Scientist: Two sequences to start from. The target is ribulose-phosphate 3-epimerase, a sugar-phosphate enzyme from the Terrabacteria group, possibly shown as a single domain: MFQPVKIAPSILSADFMNLQRDIEAIQAAGAGYVHVDVMDGHFVPNLTMGVPVVKQLKKITDMPLDVHLMISNPLEQLPWFLEAGADIVTVHAEAAAGYQLERAVEMIHAAGAKAAASVKPHTPVEVLAPVMAQLDMVLIMSVEPGFSGQ
The binder is a 93-residue minibinder: RRPHLRNSLGNTLDLRTETSPDGTSRRIRATEIRVDADGRRHRTDIDITETDPDGADVHISSDDASAEQVELLQQLARANGITLAVQMDLPLN

Here is the predicted structure of the unmutated complex.
């Protein structure tokens, strides 16, 4: 079975004043996506970037924008990031009570984007089961969300 | 072409892609070094060999990621034909 695998360098630790240069370098090296970590200070103890950054990234690169929503209200904010041009959106199962994870996947697909879901390191992967057959991507994170740089 | 990206904290990403001489496979290798606020180094390696049409052979190791969670996610992605993405940091330059 063929499994597409992509390397998704996050811009969180990039040089924000020279971001286009850094993105061009990773594209030439064979990176698959530009990874955008959106943190709201509530789901995780960090506050990062949002819609204006995604909009500007869409203007400077043709690489798919892989937007990772580490936020406590993903269903409310999803339309904002989809309108901004996110190509792939990841929602956390821990932020989506009841059927909200399934609803988030439906909203992403309705906008023509690719859907992904993720879990924090201590959350069992099995909580993704209700949406697994509908996902386009699964994300492996190198660190616990919100604790980069600690 | 092979970028080496480094920021003032010592974070690096070494990412390279090589295509086999006969064009039937390619190898993607990445090494991420991330330095935390305490000066500790956290390493993640990925080594992918893609062979058309046989698929991909993927090796991932990380100081921070649970080996069990990584293996489960790889297995689930393969079983469902889902793209597996490995997040790495793009360091400040």
């Amino acid at each position: 079975m063929f499994q597409p695998v992509k390397i998704a360098p996050s811009i969180l630790s990039a040089d924000f004043m020279n971001l286009q240069r850094d993105i061009e370098a990773i594209q030439a090296a064979g990176a698959g996506y530009v990874h955008v970590d959106v943190m709201d200070g509530h789901f995780v103890p960090n506050l990062t970037m949002g819609v204006p950054v995604v909009k500007q990234l869409k203007k400077i690169t043709d690489m798919p924008l892989d937007v990772h929503l580490m936020i406590s209200n993903p269903l409310e904010q999803l339309p904002w990031f989809l309108e901004a041009g996110a190509d792939i959106v990841t929602v956390h199962a821990e932020a989506a009570a009841g059927y909200q994870l399934e609803r988030a996947v439906e909203m992403i697909h309705a906008a023509g984007a690719k859907a992904a879901a993720s879990v924090k390191p201590h959350t069992p992967v099995e909580v993704l089961a209700p949406v697994m057959a509908q996902l386009d991507m699964v994300l492996i994170m190198s660190v616990e969300p919100g604790f980069s740089g600690q | 072409r092979r970028p080496h990206l480094r920021n003032s904290l010592g974070n690096t990403l070494d990412l390279r892609t090589e295509t086999s001489p006969d064009g039937t496979s390619r190898r993607i290798r990445a090494t991420e070094i991330r330095v935390d606020a305490d000066g500790r180094r956290h390493r993640t390696d990925i080594d992918i060999t893609e062979t058309d049409p046989d698929g991909a052979d993927v090796h991932i190791s990380s100081d921070d990621a649970s080996a069990e969670q990584v293996e489960l996610l790889q297995q689930l992605a393969r079983a469902n034909g889902i793209t597996l993405a490995v997040q790495m940091d793009l360091p400040l330059n």
Where does the binder sit?

Colleague: Mostly against two target strands, V5 to S10 and M137 to M141. The binder's last strand, T83 to M88, shares backbone hydrogen bonds with both. Around them, the binder's helix lies near the target's V125, M132 and A133, its L90 reaches the target's D22 and I26, and its R34 sits by the target's V143. All of this, structures and verdicts alike, is computed; nobody has measured binding here.

Scientist: First design: L5F with N80Y. L5 sits loosely near the target's A25 and I26, and N80 loosely near M132 and A133. Worth it?

Colleague: Probably, yes; a large gain in binding is predicted, so both mutations are kept. F5 now presses on A25 and I26, and Y80 on M132 and A133. Likely the bigger side chains cover nonpolar surface the old ones only skirted, but the two come as a pair, so neither gets sole credit.

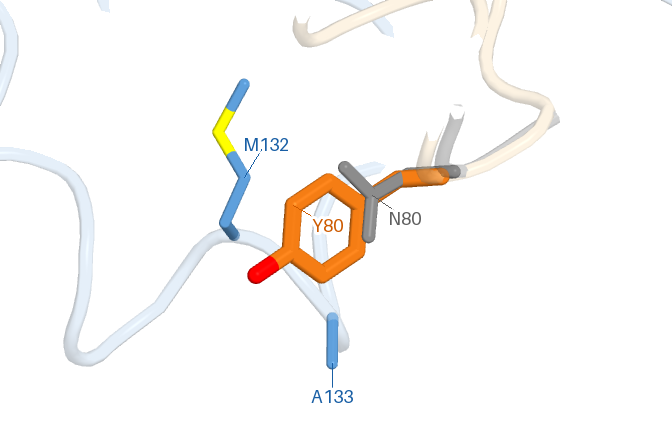
N80Y beside the target's M132 and A133; the old side chain is gray, the new one orange and the target's residues blue. The close-ups each come from a single predicted structure, whose polar contacts are dashed; the text follows the consensus of the predictions, so the two can differ.

Scientist: Next, D54S with Y80W. D54 touches the target's F2, and Y80 rests on M132 and A133. Would the pair help or hurt the interaction with the target?

Colleague: Hurt, by a plain margin in the predictions, so D54 and Y80 stay. S54 has no steady contact, while W80 touches the same two residues as before. The lost contact at F2 may matter, but the pair can't be separated.

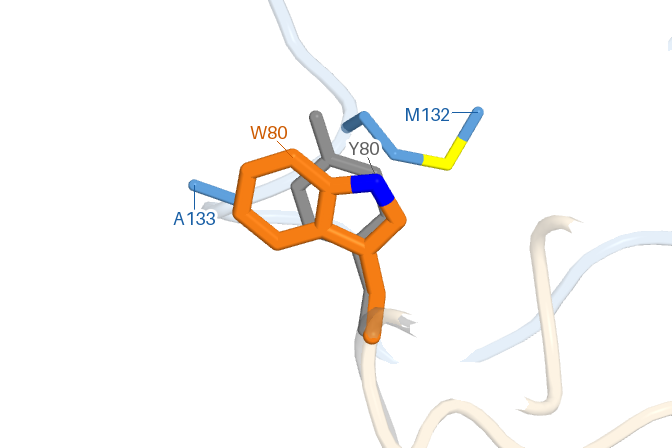
Y80W beside the target's M132 and A133.

Scientist: Now E32Q alone. E32 hydrogen-bonds to the target's S142. Is that an upgrade over the best design so far?

Colleague: Yes, a plain upgrade in predicted binding, and Q32 is carried forward. It keeps the hydrogen bond to S142. What goes is the negative charge, which is probably of little use beside a neutral serine.

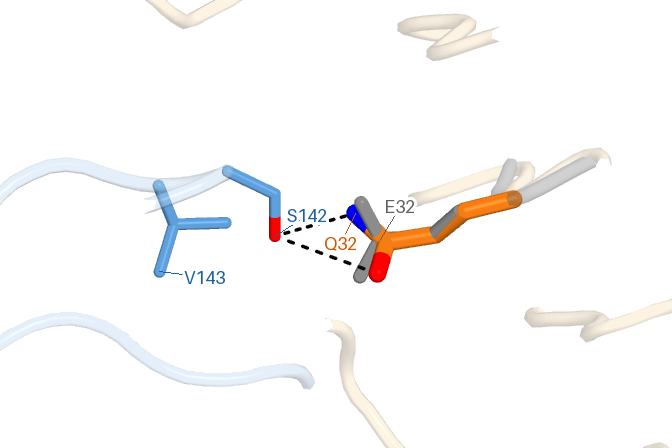
E32Q beside the target's S142 and V143.

Scientist: A65E with A85Q. A65 only skirts the target's M141 and S142. A85 touches Y33 and M137, and its backbone bonds with V138 and I140. True or false: this design binds less tightly than the best design so far?

Colleague: True, and by a large predicted margin, so both alanines stay. E65 finds no steady contact. Q85 keeps the backbone bonds and gains hydrogen bonds to Y33 and D66, yet F5 loses A25 and I26. Perhaps burying a longer, polar side chain costs more than its new bonds return, though E65 could share the blame.

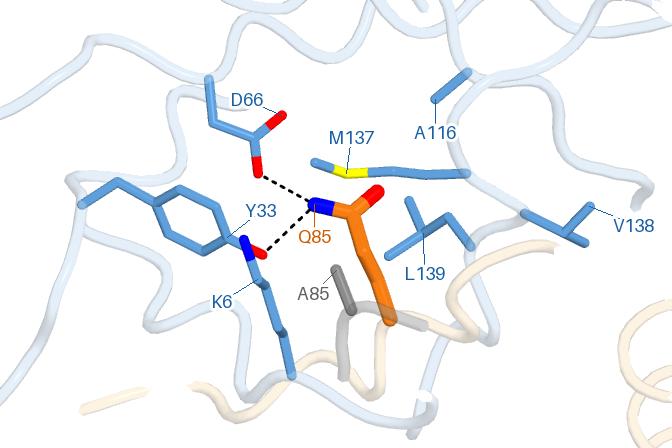
A85Q among the target's K6, Y33, D66, A116, M137, V138 and L139.

Scientist: A basic question about Q32M: Q32 hydrogen-bonds to the target's S142, so what does methionine there do to affinity?

Colleague: Reduces it, plainly, according to the predictions; Q32 stays. M32 lies only loosely near S142 and V143. The likely reason is the lost hydrogen bond, which a nonpolar side chain doesn't replace.

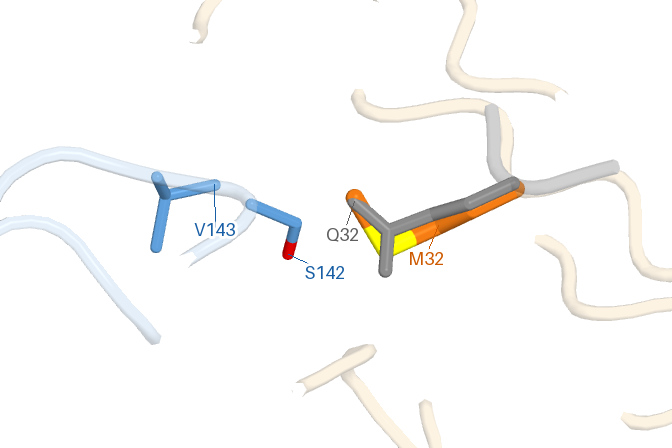
Q32M beside the target's S142 and V143.

Scientist: R34L with S62A. R34 lies loosely by the target's V143 and F147, and S62 loosely by S142. Does this design bind less well than the best design so far?

Colleague: Yes, plainly less well by prediction, so neither mutation is kept. L34 actually sits closer on V143 and F147, and A62 is still only near S142. The contacts at these positions don't explain the drop. Losses elsewhere might: Q87 gives up S10 and a backbone bond with S142.

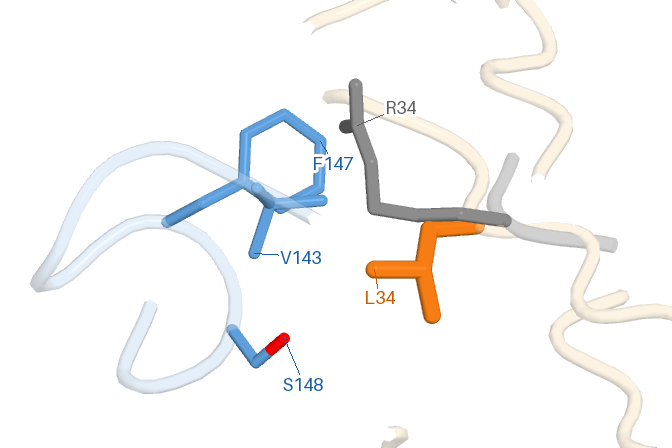
R34L beside the target's V143, F147 and S148.

Scientist: What about D64V with L84Q? D64 is loosely near the target's S142 and V143. L84 touches V5 and I140, and its backbone bonds with P4 and K6. Worth it?

Colleague: Probably not; binding is predicted to fall by a large margin, and both old residues stay. The model can't place this design reliably, so there are no new contacts to read. A polar amide between V5 and I140 is a likely problem, but D64V isn't ruled out.

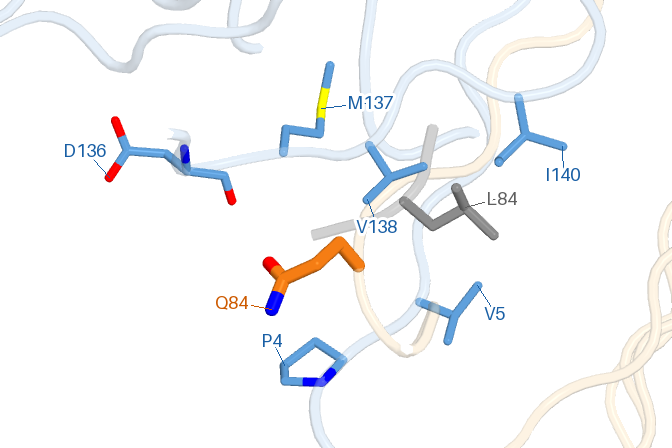
L84Q among the target's P4, V5, D136, M137, V138 and I140.

Scientist: A37F with A56Q, then. A37 is loosely near the target's Q150, and A56 near F2 and V5. Help or hurt?

Colleague: Hurt, and badly, in the predictions; both alanines stay. F37 has no steady contact. Q56 touches V5 and hydrogen-bonds to the backbone of Q3, but the binder's L15 loses I7, A29 and A31. That lost nonpolar contact is a plausible reason, and either mutation could be behind it.

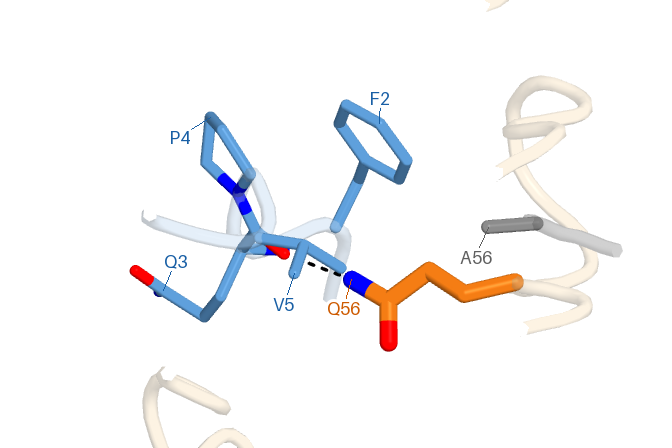
A56Q near the target's F2, Q3, P4 and V5, with the old binder laid onto the new pose.

Scientist: L9S with I82S. L9 has no steady contact, while I82 touches the target's M132, L135, D136 and M137. An upgrade over the best design so far?

Colleague: No, a large downgrade by prediction, so L9 and I82 stay. S9 still touches nothing, S82 is only loosely near V143, and the whole binder is placed differently. A small polar side chain probably can't stand in for isoleucine's nonpolar contacts, though the mutations aren't tested apart.

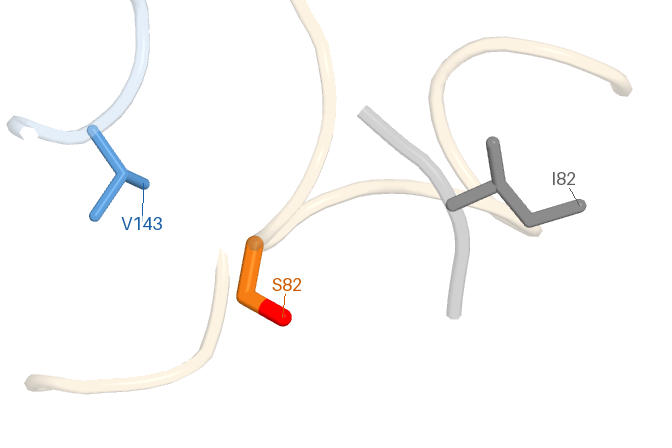
I82S near the target's V143, with the old binder laid onto the new pose.

Scientist: L9I with L90Y. L9 still touches nothing. L90 rests on the target's A14 and I26, with backbone bonds to S10 and A14. True or false: this design binds less tightly?

Colleague: True, by a large predicted margin; both leucines stay. I9 only skirts Q150. Y90 keeps A14 and I26 and adds a hydrogen bond to D22, but its backbone bond with A14 is gone, and F5 lets go of I26. Those losses may outweigh the new bond, and again the pair is unresolved.

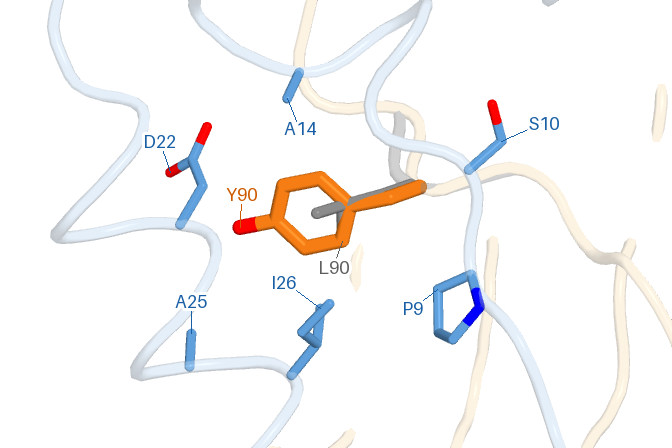
L90Y among the target's P9, S10, A14, D22, A25 and I26.

Scientist: Same two positions as before, now L9R with I82L. L9 touches nothing, and I82 sits on the target's M132, L135, D136 and M137. What does this do to affinity?

Colleague: Raises it, plainly, in the predictions, and both mutations are carried forward. R9 has no steady contact. L82 gives up M132 but reaches V138, where L73, A77 and L84 now gather too. That shared nonpolar contact may be the reason, although R9's part is unknown.

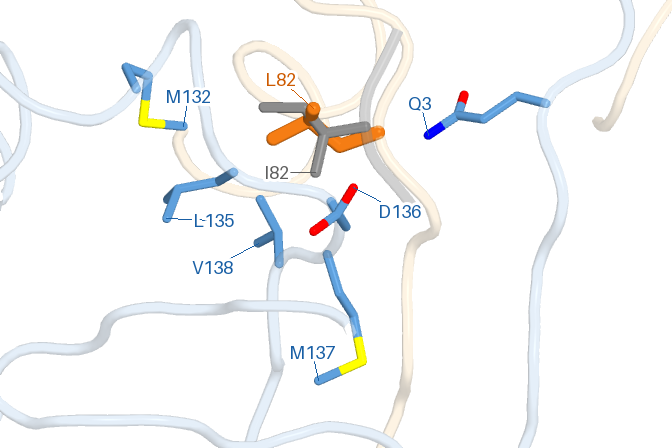
I82L among the target's Q3, M132, L135, D136, M137 and V138.

Scientist: R34M with L73E. R34 touches the target's V143, and L73 touches V125, V138 and I140. Does this design bind less well than the best design so far?

Colleague: Yes, far less well by prediction, so R34 and L73 stay. M34 moves to F147 and S148. E73 keeps V138 and I140 but loses V125. A negative charge among nonpolar residues is the likelier trouble, though R34M came with it.

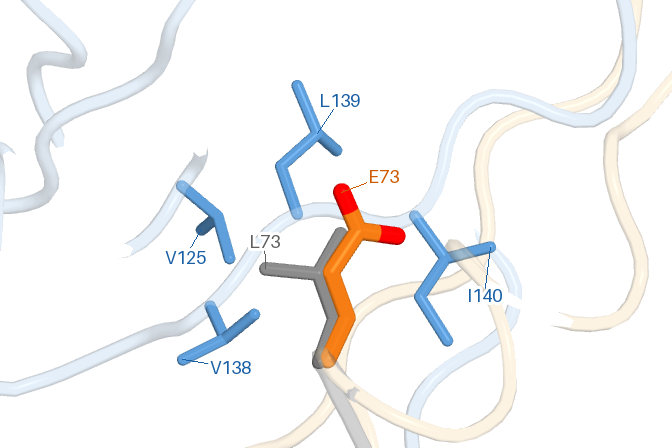
L73E among the target's V125, V138, L139 and I140.

Scientist: L73A with Q87N. L73 has those same three contacts. Q87 touches the target's S10, H35 and M141, its side chain bonds to the backbone of S142, and its own backbone bonds with I140 and S142. Worth it?

Colleague: Probably not; a large loss of binding is predicted, and neither mutation is kept. A73 reaches only I140. N87 keeps the backbone bonds and H35, but its side chain now bonds to the backbone of A8, and the binder shifts. Both new side chains are shorter, which probably explains some of the lost contact.

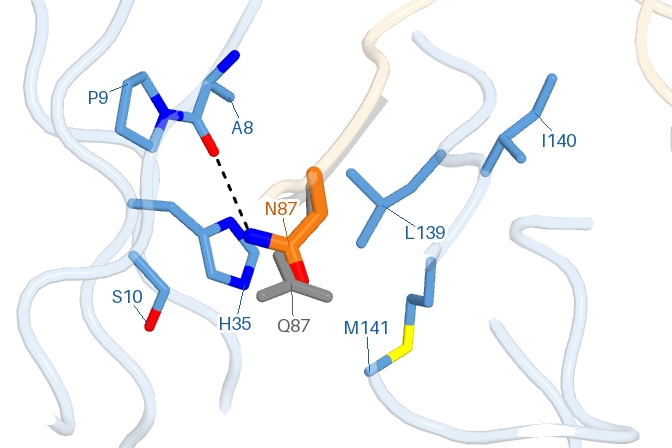
Q87N among the target's A8, P9, S10, H35, L139, I140 and M141.

Scientist: Y80F alone. Y80 rests on the target's M132 and A133. Would it help or hurt?

Colleague: Hurt, plainly, by prediction; Y80 stays. F80 touches the same two residues, so the local contacts don't explain it. Only a hydroxyl is removed, yet A77, L82 and L84 all lose V138 in the model.

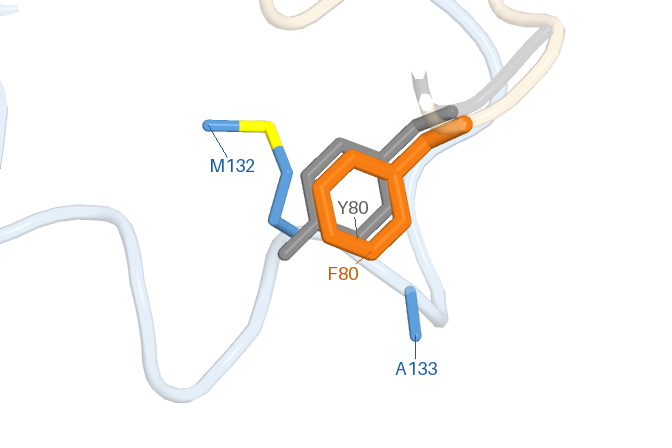
Y80F beside the target's M132 and A133.

Scientist: F5W with M88Y. F5 presses on the target's A25 and I26. M88 touches I7, with backbone bonds to A8 and S10. An upgrade?

Colleague: No, a large downgrade in the predictions, so F5 and M88 stay. Y88 keeps all of M88's contacts, but W5 only skirts I26 and A29, and L15 loses I7 and A31. Tryptophan may be too bulky to settle where phenylalanine does, though M88Y can't be cleared.

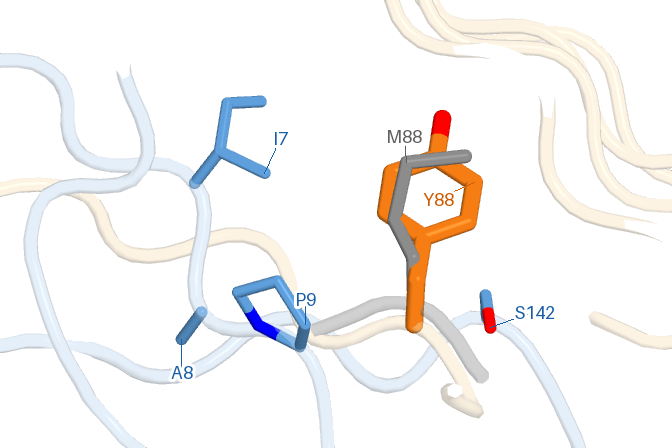
M88Y beside the target's I7, A8, P9 and S142.

Scientist: So which design ends up on top?

Colleague: The one carrying L5F, L9R, E32Q, N80Y and I82L, predicted to bind far better than the starting binder: RRPHFRNSRGNTLDLRTETSPDGTSRRIRATQIRVDADGRRHRTDIDITETDPDGADVHISSDDASAEQVELLQQLARAYGLTLAVQMDLPLN

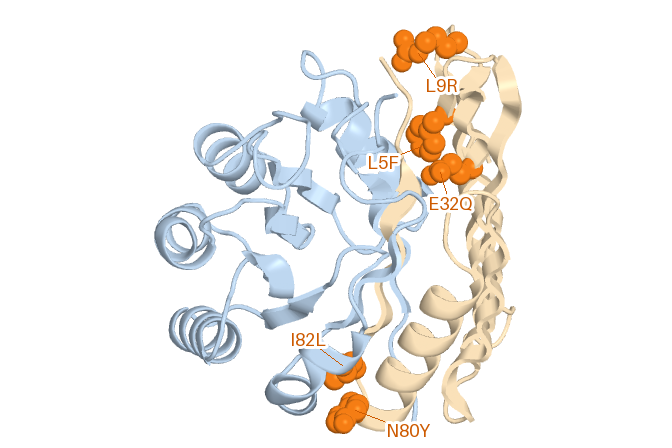
The whole complex, target pale blue and binder pale orange, with the side chains that differ from the start as orange spheres.

Scientist: What does this target want from a binder, then?

Colleague: The predictions favor a last strand that keeps its backbone bonds to both target strands, with nonpolar side chains at 82 and 84, small alanine at 85 and glutamine at 87. They favor leucine at 73, facing V125, V138 and I140, and leucine at 90, by A14 and I26. Phenylalanine suits position 5, against A25 and I26.

The clearest lessons come from mutations tried alone. At 32, beside S142, a neutral side chain that can hydrogen-bond is favored over a charged or nonpolar one. At 80, tyrosine is favored over phenylalanine, for reasons the contacts don't show.

The rest is less certain, because those mutations came in pairs. Avoid polar or charged side chains at 73, 82 and 84, be wary of extra bulk at 5 and 90, and leave R34 alone: both nonpolar replacements came in designs predicted to be worse. And don't trust a new hydrogen bond by itself. Q85, Q56 and Y90 each gained one, in designs predicted to bind far less well.